# Mutating a nanobody against a bacterial STAS/SEC14 domain-containing protein

Target sequence: MMEVIEDLPDGVVGIASKGRITKADYDKIVIPTIEGALKTHDKISVLFHLEDIEGMELSAMWEDTAFGLKHWSDFKRLALVSDVEWVSGMTAFFGWMIPAEVKTFKEKDVAAAREWVCTGH

Starting nanobody, numbered sequentially: EVQLVESGGGLVQPGGSLRLSCTTSTSDITFLAMGWYRQAPGKQRELVASITIDGRTKYADSMKGRFTISRDNARNTVFLEMNNLTTEDTAVYYCNAVRLGMLPFGREYWGQGTQVTVSS

Predicted structure:
């Protein structure tokens, strides 16, 4: 189940998810939320709170999308909050490749993650 | 279908140099990063070097200073200049390219590999 996180400043979007992440979640929630914010901001920051993630559809993980061509440089800060080690590890691996500040946080540090991702907004 | 094609491998004497190149089958895909991995017999595949679309680089510690990675974004081509080669550099070298997929994750593509052999 994936939801948009409320009460974030303009230019910051938040996505919360539990369990299995699907391509439908990405297409219906992640992409529209990010693209919506980019209509009024040149760069945005994103908070991902990925709790108890048990897996992700391979098609969602490995499929080519137009999203990467369009937005690879449109991020200022990306914060990932998760205690799931494979999620944190993959985020660190790919996060250095985009020109954004990327940090991973444990669940106990969600308040620090929120403060960090909102800095300068 | 994305294909990565390596070239420039071969046999070289210790202390020698090689320049590897890797091209893609298409110019209409933007890759966040391109790079080189290697696998010696009986060992796991390991990072050699990677370079992002905006020119930031990452090198394995043992290769820093001897190897130089560069890329030509217009041609979707990545290069690896390898200097002062030793027998420990003998391996199959694989081209790797990464495209942004589901944020914060990426999609990886791999070449078939090119053999580098350092032998007297």
């Amino acid at each position: 189940m994936m939801e948009v996180i409320e009460d974030l400043p303009d230019g910051v979007v938040g996505i919360a998810s539990k369990g299995r992440i699907t391509k439908a979640d990405y297409d219906k929630i992640v992409i529209p939320t990010i693209e919506g914010a980019l209509k009024t901001h040149d760069k945005i920051s994103v908070l991902f709170h990925l709790e108890d993630i048990e897996g992700m559809e391979l098609s969602a993980m490995w499929e080519d999308t137009a999203f990467g061509l369009k937005h690879w440089s449109d991020f200022k800060r990306l914060a990932l909050v998760s205690d799931v080690e494979w999620v944190s590890g993959m985020t660190a691996f790919f996060g250095w490749m985009i020109p954004a500040e990327v940090k991973t946080f444990k669940e106990k540090d969600v308040a620090a993650a929120r403060e960090w991702v909102c800095t300068g907004h | 279908e994305v294909q990565l094609v390596e070239s420039g491998g071969g046999l070289v004497q210790p202390g020698g140099s090689l320049r590897l190149s890797c091209t893609t089958s298409t110019s209409d895909i933007t890759f966040l990063a391109m790079g080189w991995y290697r696998q010696a017999p009986g060992k796991q595949r390991e990072l050699v070097a990677s370079i992002t679309i905006d020119g930031r680089t990452k090198y394995a510690d043992s290769m820093k200073g001897r190897f130089t990675i560069s890329r030509d974004n217009a041609r979707n081509t990545v290069f690896l200049e390898m200097n002062n080669l030793t027998t420990e550099d003998t391996a199959v070298y694989y081209c790797n390219a990464v495209r942004l997929g589901m944020l914060p994750f990426g999609r990886e593509y791999w070449g078939q590999g090119t053999q580098v052999t350092v032998s007297s």

Every structure and outcome here comes from computational prediction, not from measurement.

## 1. F105Q

Q: Binder Phe105, in CDR3, rests against target Met56, Met90 and Phe94. What does F105Q do?

A: The candidate ranks far worse than the start and has no reliable predicted pose. A polar amide is probably a poor substitute for a ring among these hydrophobic side chains. Phenylalanine stays.

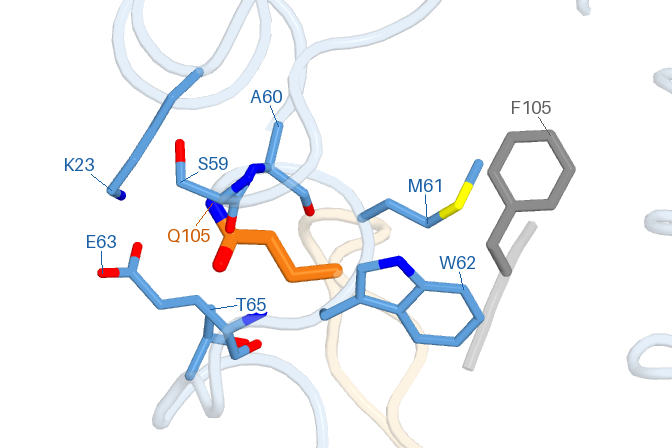
F105Q laid onto the earlier pose near target Met61 and Trp62, with the old side chain gray, the new one orange and target residues blue. Throughout, dashed lines are the polar contacts of just the one model drawn; some don't hold up in repeat predictions, and the text doesn't count them.

## 2. S50T/T52S

Q: In CDR2, Ser50 touches target Trp96, while binder Thr52 touches target Trp96 and Met97. How does S50T/T52S fare?

A: It ranks far worse and is dropped. The nanobody cannot be placed with confidence. This patch may be sensitive to adding or removing even a methyl group, though either mutation could be responsible.

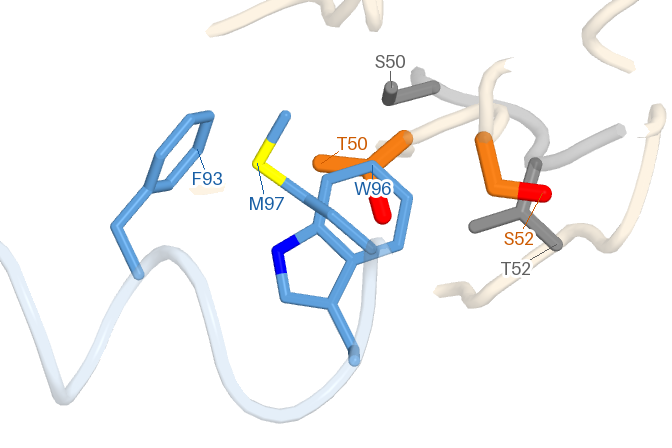
S50T/T52S with target Phe93, Trp96 and Met97.

## 3. P104F/G106F

Q: In CDR3, Pro104 contacts target Thr91, and binder Gly106 only grazes target Met61, Trp62 and Phe94. What follows from P104F/G106F?

A: This candidate is expected to be a stronger binder and becomes the best design so far. In a shifted pose, binder Phe104 meets target Phe48, Phe75, Leu78 and Ile98, while binder Phe106 meets target Met90 and Phe94. Together the rings probably bury enough hydrophobic surface to outweigh contacts lost by binder Leu103 and Glu108.

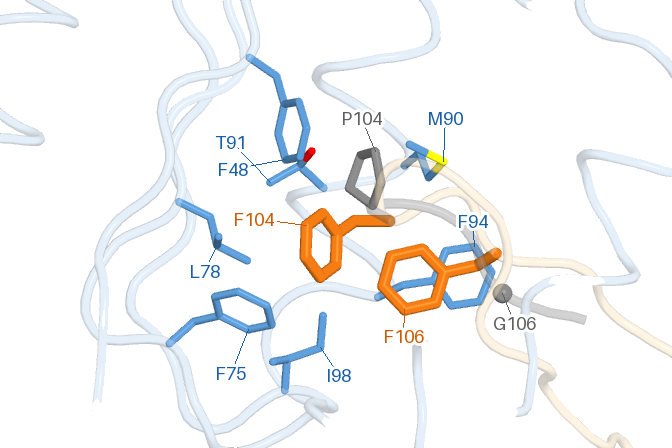
P104F/G106F with target Phe48, Phe75, Leu78, Met90 and Phe94.

## 4. S50I/R99S

Q: Binder Ser50 touches target Trp96. In CDR3, Arg99 lies against target Trp62 and Thr65, hydrogen bonding to the threonine and the tryptophan's backbone. What about S50I/R99S?

A: The pair ranks far worse than the best design so far and is discarded. Binder Ile50 reaches target Trp96 and Met97, but binder Ser99 hardly meets target Thr65, and the pose moves. Losing arginine's hydrogen bonds may be costly, as may branching at position 50.

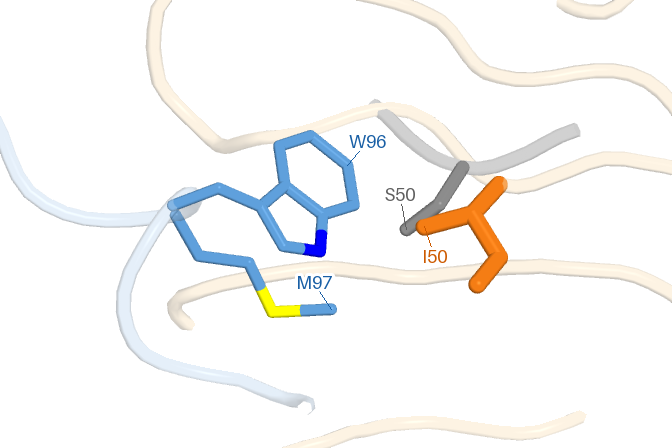
S50I with target Trp96 and Met97.

## 5. T57D/F106Y

Q: Thr57 in CDR2 skims target Trp96, and binder Phe106 sits on target Met90 and Phe94. Where does T57D/F106Y rank?

A: It ranks worse, so neither mutation is kept. Binder Tyr106 retains the ring's partners and adds target Phe93, but binder Asp57 makes no lasting contact and binder Ile53 leaves target Trp72. A hydroxyl in hydrophobic surroundings or the new charge could explain the decline.

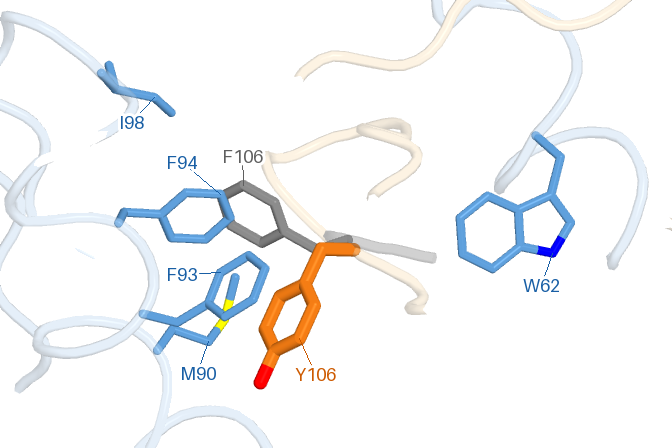
F106Y with target Met90, Phe93 and Phe94.

## 6. M102L

Q: Met102 in CDR3 nestles against target Tyr26, Met61 and Asp64. What is the effect of M102L?

A: A far weaker binder is expected, and methionine stays. No dependable pose emerges. Leucine is also hydrophobic, so its branched shape may be the difficulty in this particular design, but there are no contacts to confirm that.

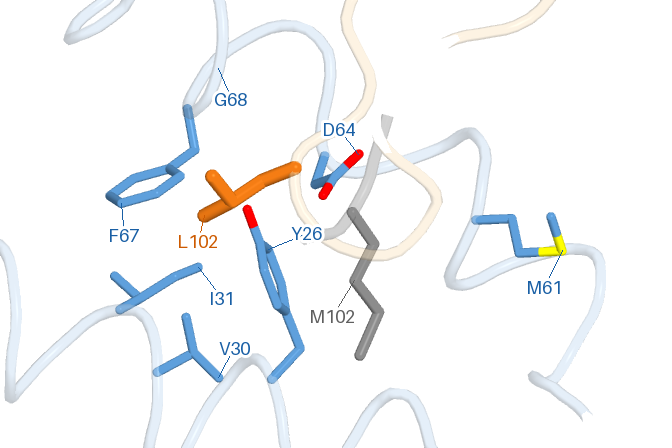
M102L laid onto the earlier pose, near target Tyr26, Met61 and Asp64.

## 7. T52Y/L100N

Q: Binder Thr52 contacts target Trp96 and Met97, and Leu100 in CDR3 covers target Gly68. How does T52Y/L100N compare?

A: It ranks far worse and is set aside, with its placement on the target uncertain. Tyrosine may crowd CDR2, or asparagine may remove useful nonpolar packing; this candidate cannot separate the two.

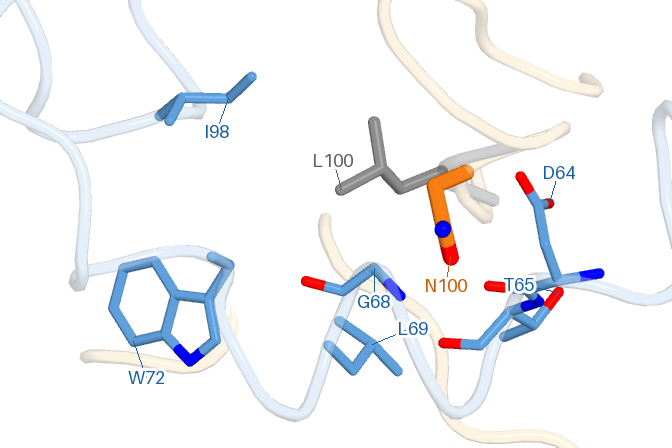
L100N laid onto the earlier pose, near target Thr65, Gly68 and Leu69.

## 8. G101A

Q: Gly101 in CDR3 just brushes target Met61. What happens with G101A?

A: The candidate ranks better and takes over as the best design so far. Binder Ala101 rests on target Trp62, and binder Leu103 gains target Val46, Phe67 and Phe75, although some contacts elsewhere disappear. A methyl group may be just enough to meet the tryptophan and steady the loop without crowding it.

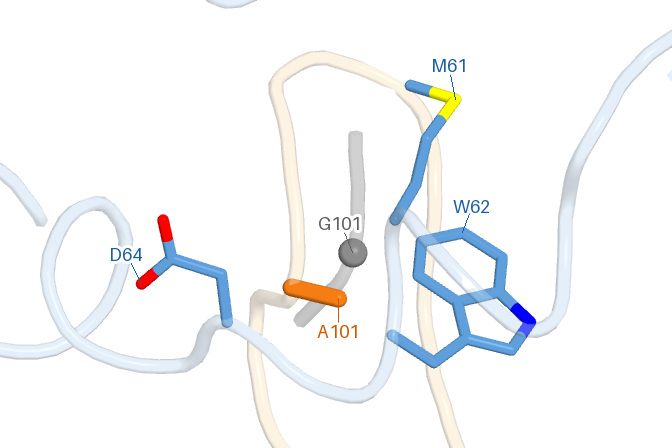
G101A with target Met61, Trp62 and Asp64.

## 9. A101V/E108Y

Q: Binder Ala101 touches target Trp62, and Glu108 in CDR3 touches target Phe94. What does A101V/E108Y bring?

A: It is expected to be a weaker binder and is not carried forward. Both positions keep their partners, and binder Thr30 regains target Leu69, so the contacts do not explain the result.

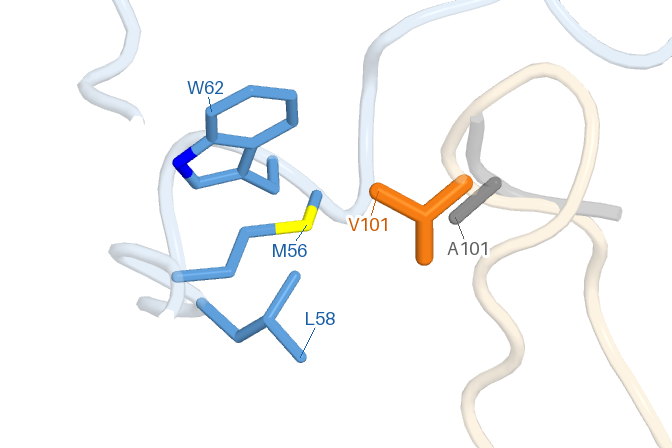
A101V with target Met56, Leu58 and Trp62.

## 10. I53V/R56K

Q: In CDR2, Ile53 leans on target Trp72, while binder Arg56 hydrogen bonds to the backbone of target Trp96 and Met97. How does I53V/R56K do?

A: It ranks far worse, and both original residues remain. Binder Val53 scarcely reaches target Leu69 and Trp72, and binder Lys56 bonds only to target Trp96. Both mutations are conservative, but valine's shorter reach and lysine's lack of a forked hydrogen-bonding group could each matter.

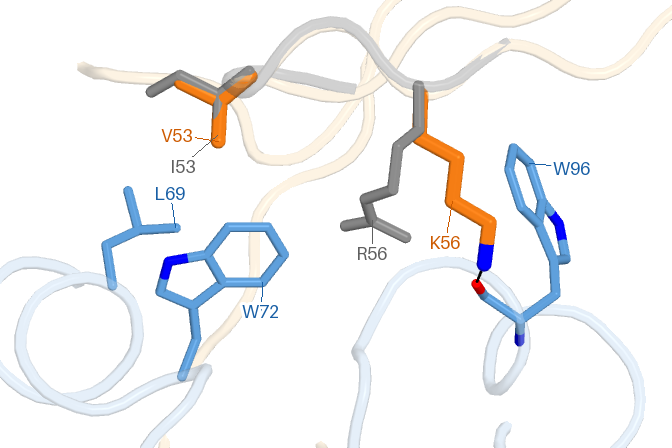
I53V/R56K with target Leu69, Trp72 and Trp96, the old binder laid onto the new pose.

## 11. A33L

Q: Ala33 in CDR1 sits against target Met97. What comes of A33L?

A: The candidate is expected to be a far weaker binder, so alanine is retained. The prediction settles on no convincing pose. Alanine probably fills the available space already, leaving no room for leucine.

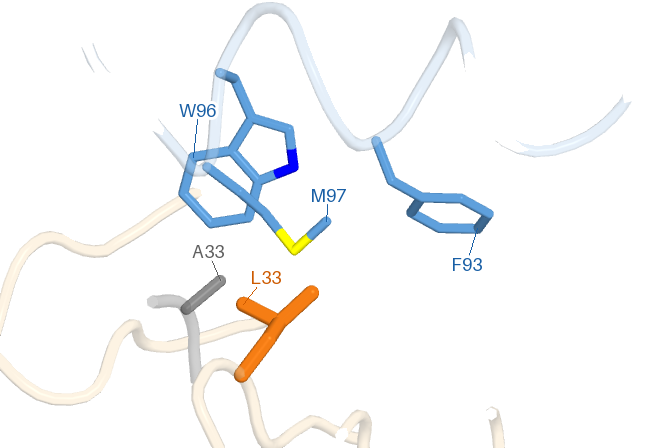
A33L with target Phe93, Trp96 and Met97.

## 12. A101Q

Q: Binder Ala101 lies on target Trp62. How does A101Q rank?

A: Worse than the best design so far, which stands. Binder Gln101 hydrogen bonds through its backbone to target Tyr26 and also bonds to the backbone of target Met61. However, it gives up the tryptophan, and binder Leu103 loses target Phe67 and Leu78. The new polar bonds apparently do not repay the lost packing.

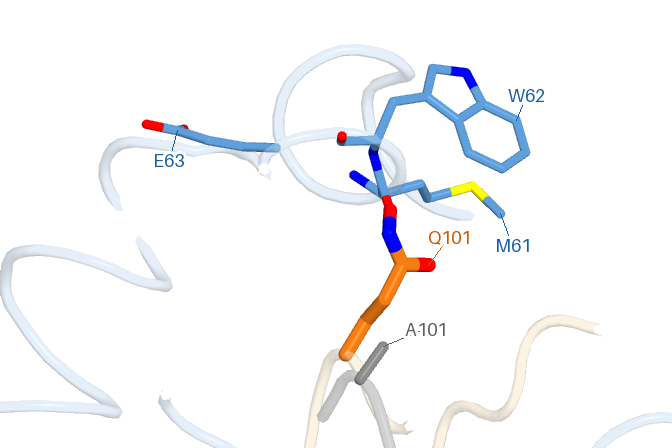
A101Q with target Met61, Trp62 and Glu63.

## 13. K58V

Q: Lys58 in CDR2 lies against target Trp96. What does K58V change?

A: The mutation ranks far worse and is rejected. Binder Val58 still touches the tryptophan, while binder Leu103 loses target Phe67 and Leu78. Lysine's long, positively charged side chain may suit an aromatic ring better, though the local contacts leave the cause unclear.

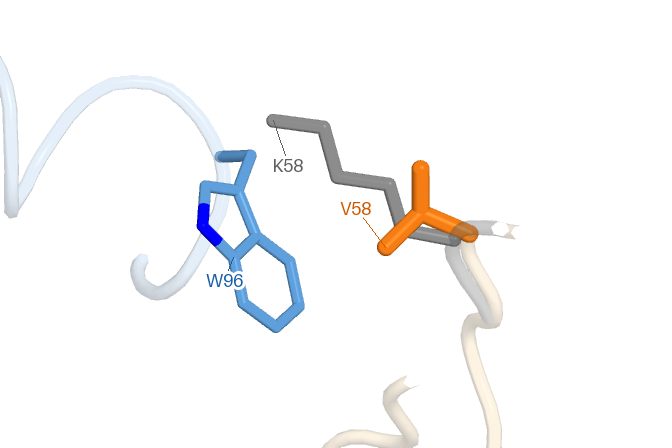
K58V with target Trp96, the old binder laid onto the new pose.

## 14. F104V/F106G

Q: Binder Phe104 now contacts target Phe48, Leu78, Ala79, Leu80 and Thr91, and binder Phe106 contacts target Met90, Phe94 and Ile98. What results from F104V/F106G?

A: A far weaker binder is predicted, without a trustworthy pose, and both rings stay. Valine and glycine probably cannot cover this broad hydrophobic surface. That agrees with candidate 3, although again the two positions change together.

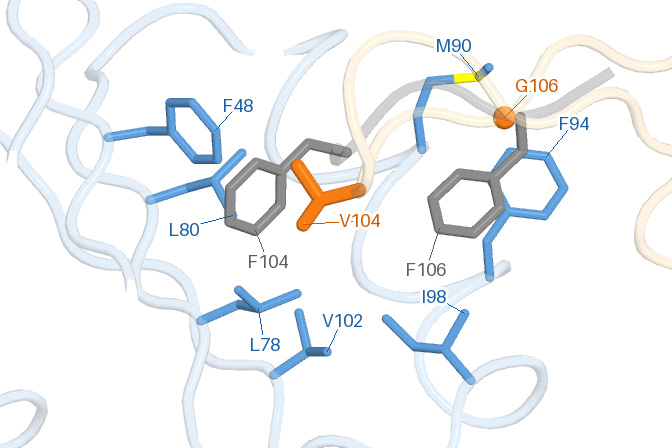
F104V/F106G with target Phe48, Leu78, Leu80, Met90 and Phe94.

## 15. T30L/M102L

Q: Thr30 in CDR1 touches target Trp72, and binder Met102 touches target Tyr26 and Met61. How does T30L/M102L fare?

A: It ranks better, and both mutations are kept. Binder Leu30 spans target Leu69 and Trp72. Binder Leu102 adds target Lys23 and Asp64 to methionine's partners, and backbone hydrogen bonds form from binder Leu102 to target Asp64 and from binder Ala101 to target Gly68.

M102L alone ranks far worse in candidate 6, so its effect seems to depend on context. Binder Ala101 or Leu30 may help accommodate it, or Leu30 may outweigh its cost.

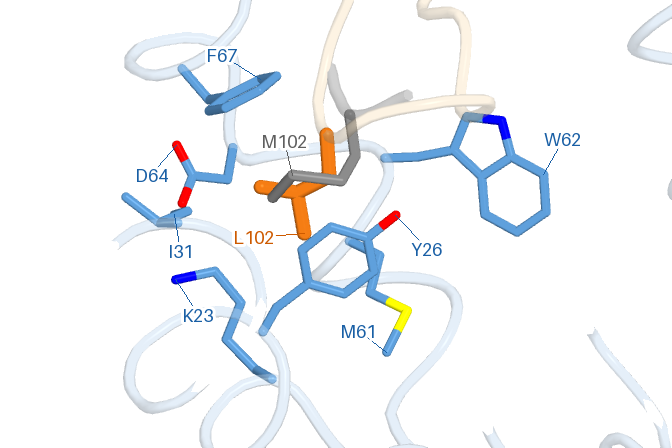
M102L with target Lys23, Tyr26, Met61 and Asp64.

## The best design and what the target wants

Candidate 15, carrying T30L/G101A/M102L/P104F/G106F, is the best overall. It ranks far better than the start, and its interface is predicted with confidence.

Its sequence: EVQLVESGGGLVQPGGSLRLSCTTSTSDILFLAMGWYRQAPGKQRELVASITIDGRTKYADSMKGRFTISRDNARNTVFLEMNNLTTEDTAVYYCNAVRLALLFFFREYWGQGTQVTVSS

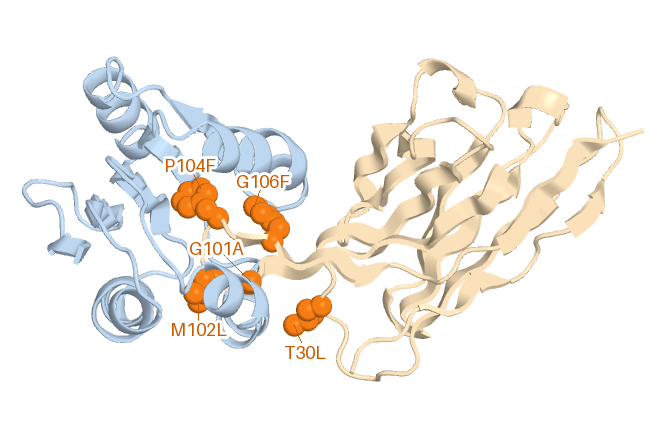
The whole final complex, target pale blue and binder pale orange, with side chains that differ from the start as orange spheres.

The predictions favor a hydrophobic CDR3. Binder Leu103 and phenylalanines at 104 to 106 cover a largely aromatic and aliphatic surface that includes target Tyr26, Phe48, Trp62, Leu78, Met90 and Phe94. Alanine does best among the residues tried at binder position 101. Leucine at 102 appears in an improved design only alongside Ala101 and Leu30, which joins binder Leu32 and Ile53 around target Trp72.

Near target Trp96 and Met97, the predictions favor the binder's original residues: small Ala33, Ser50 and Thr52, Arg56 for backbone hydrogen bonds, and long Lys58. Binder Arg99 and Leu100 also seem worth keeping, although, as at positions 50, 52, 53 and 56, the evidence comes only from paired mutations.

They disfavor shrinking the CDR3 rings or making them more polar, exceeding alanine's size at binder positions 33 and 101, and shortening the basic side chains at the interface.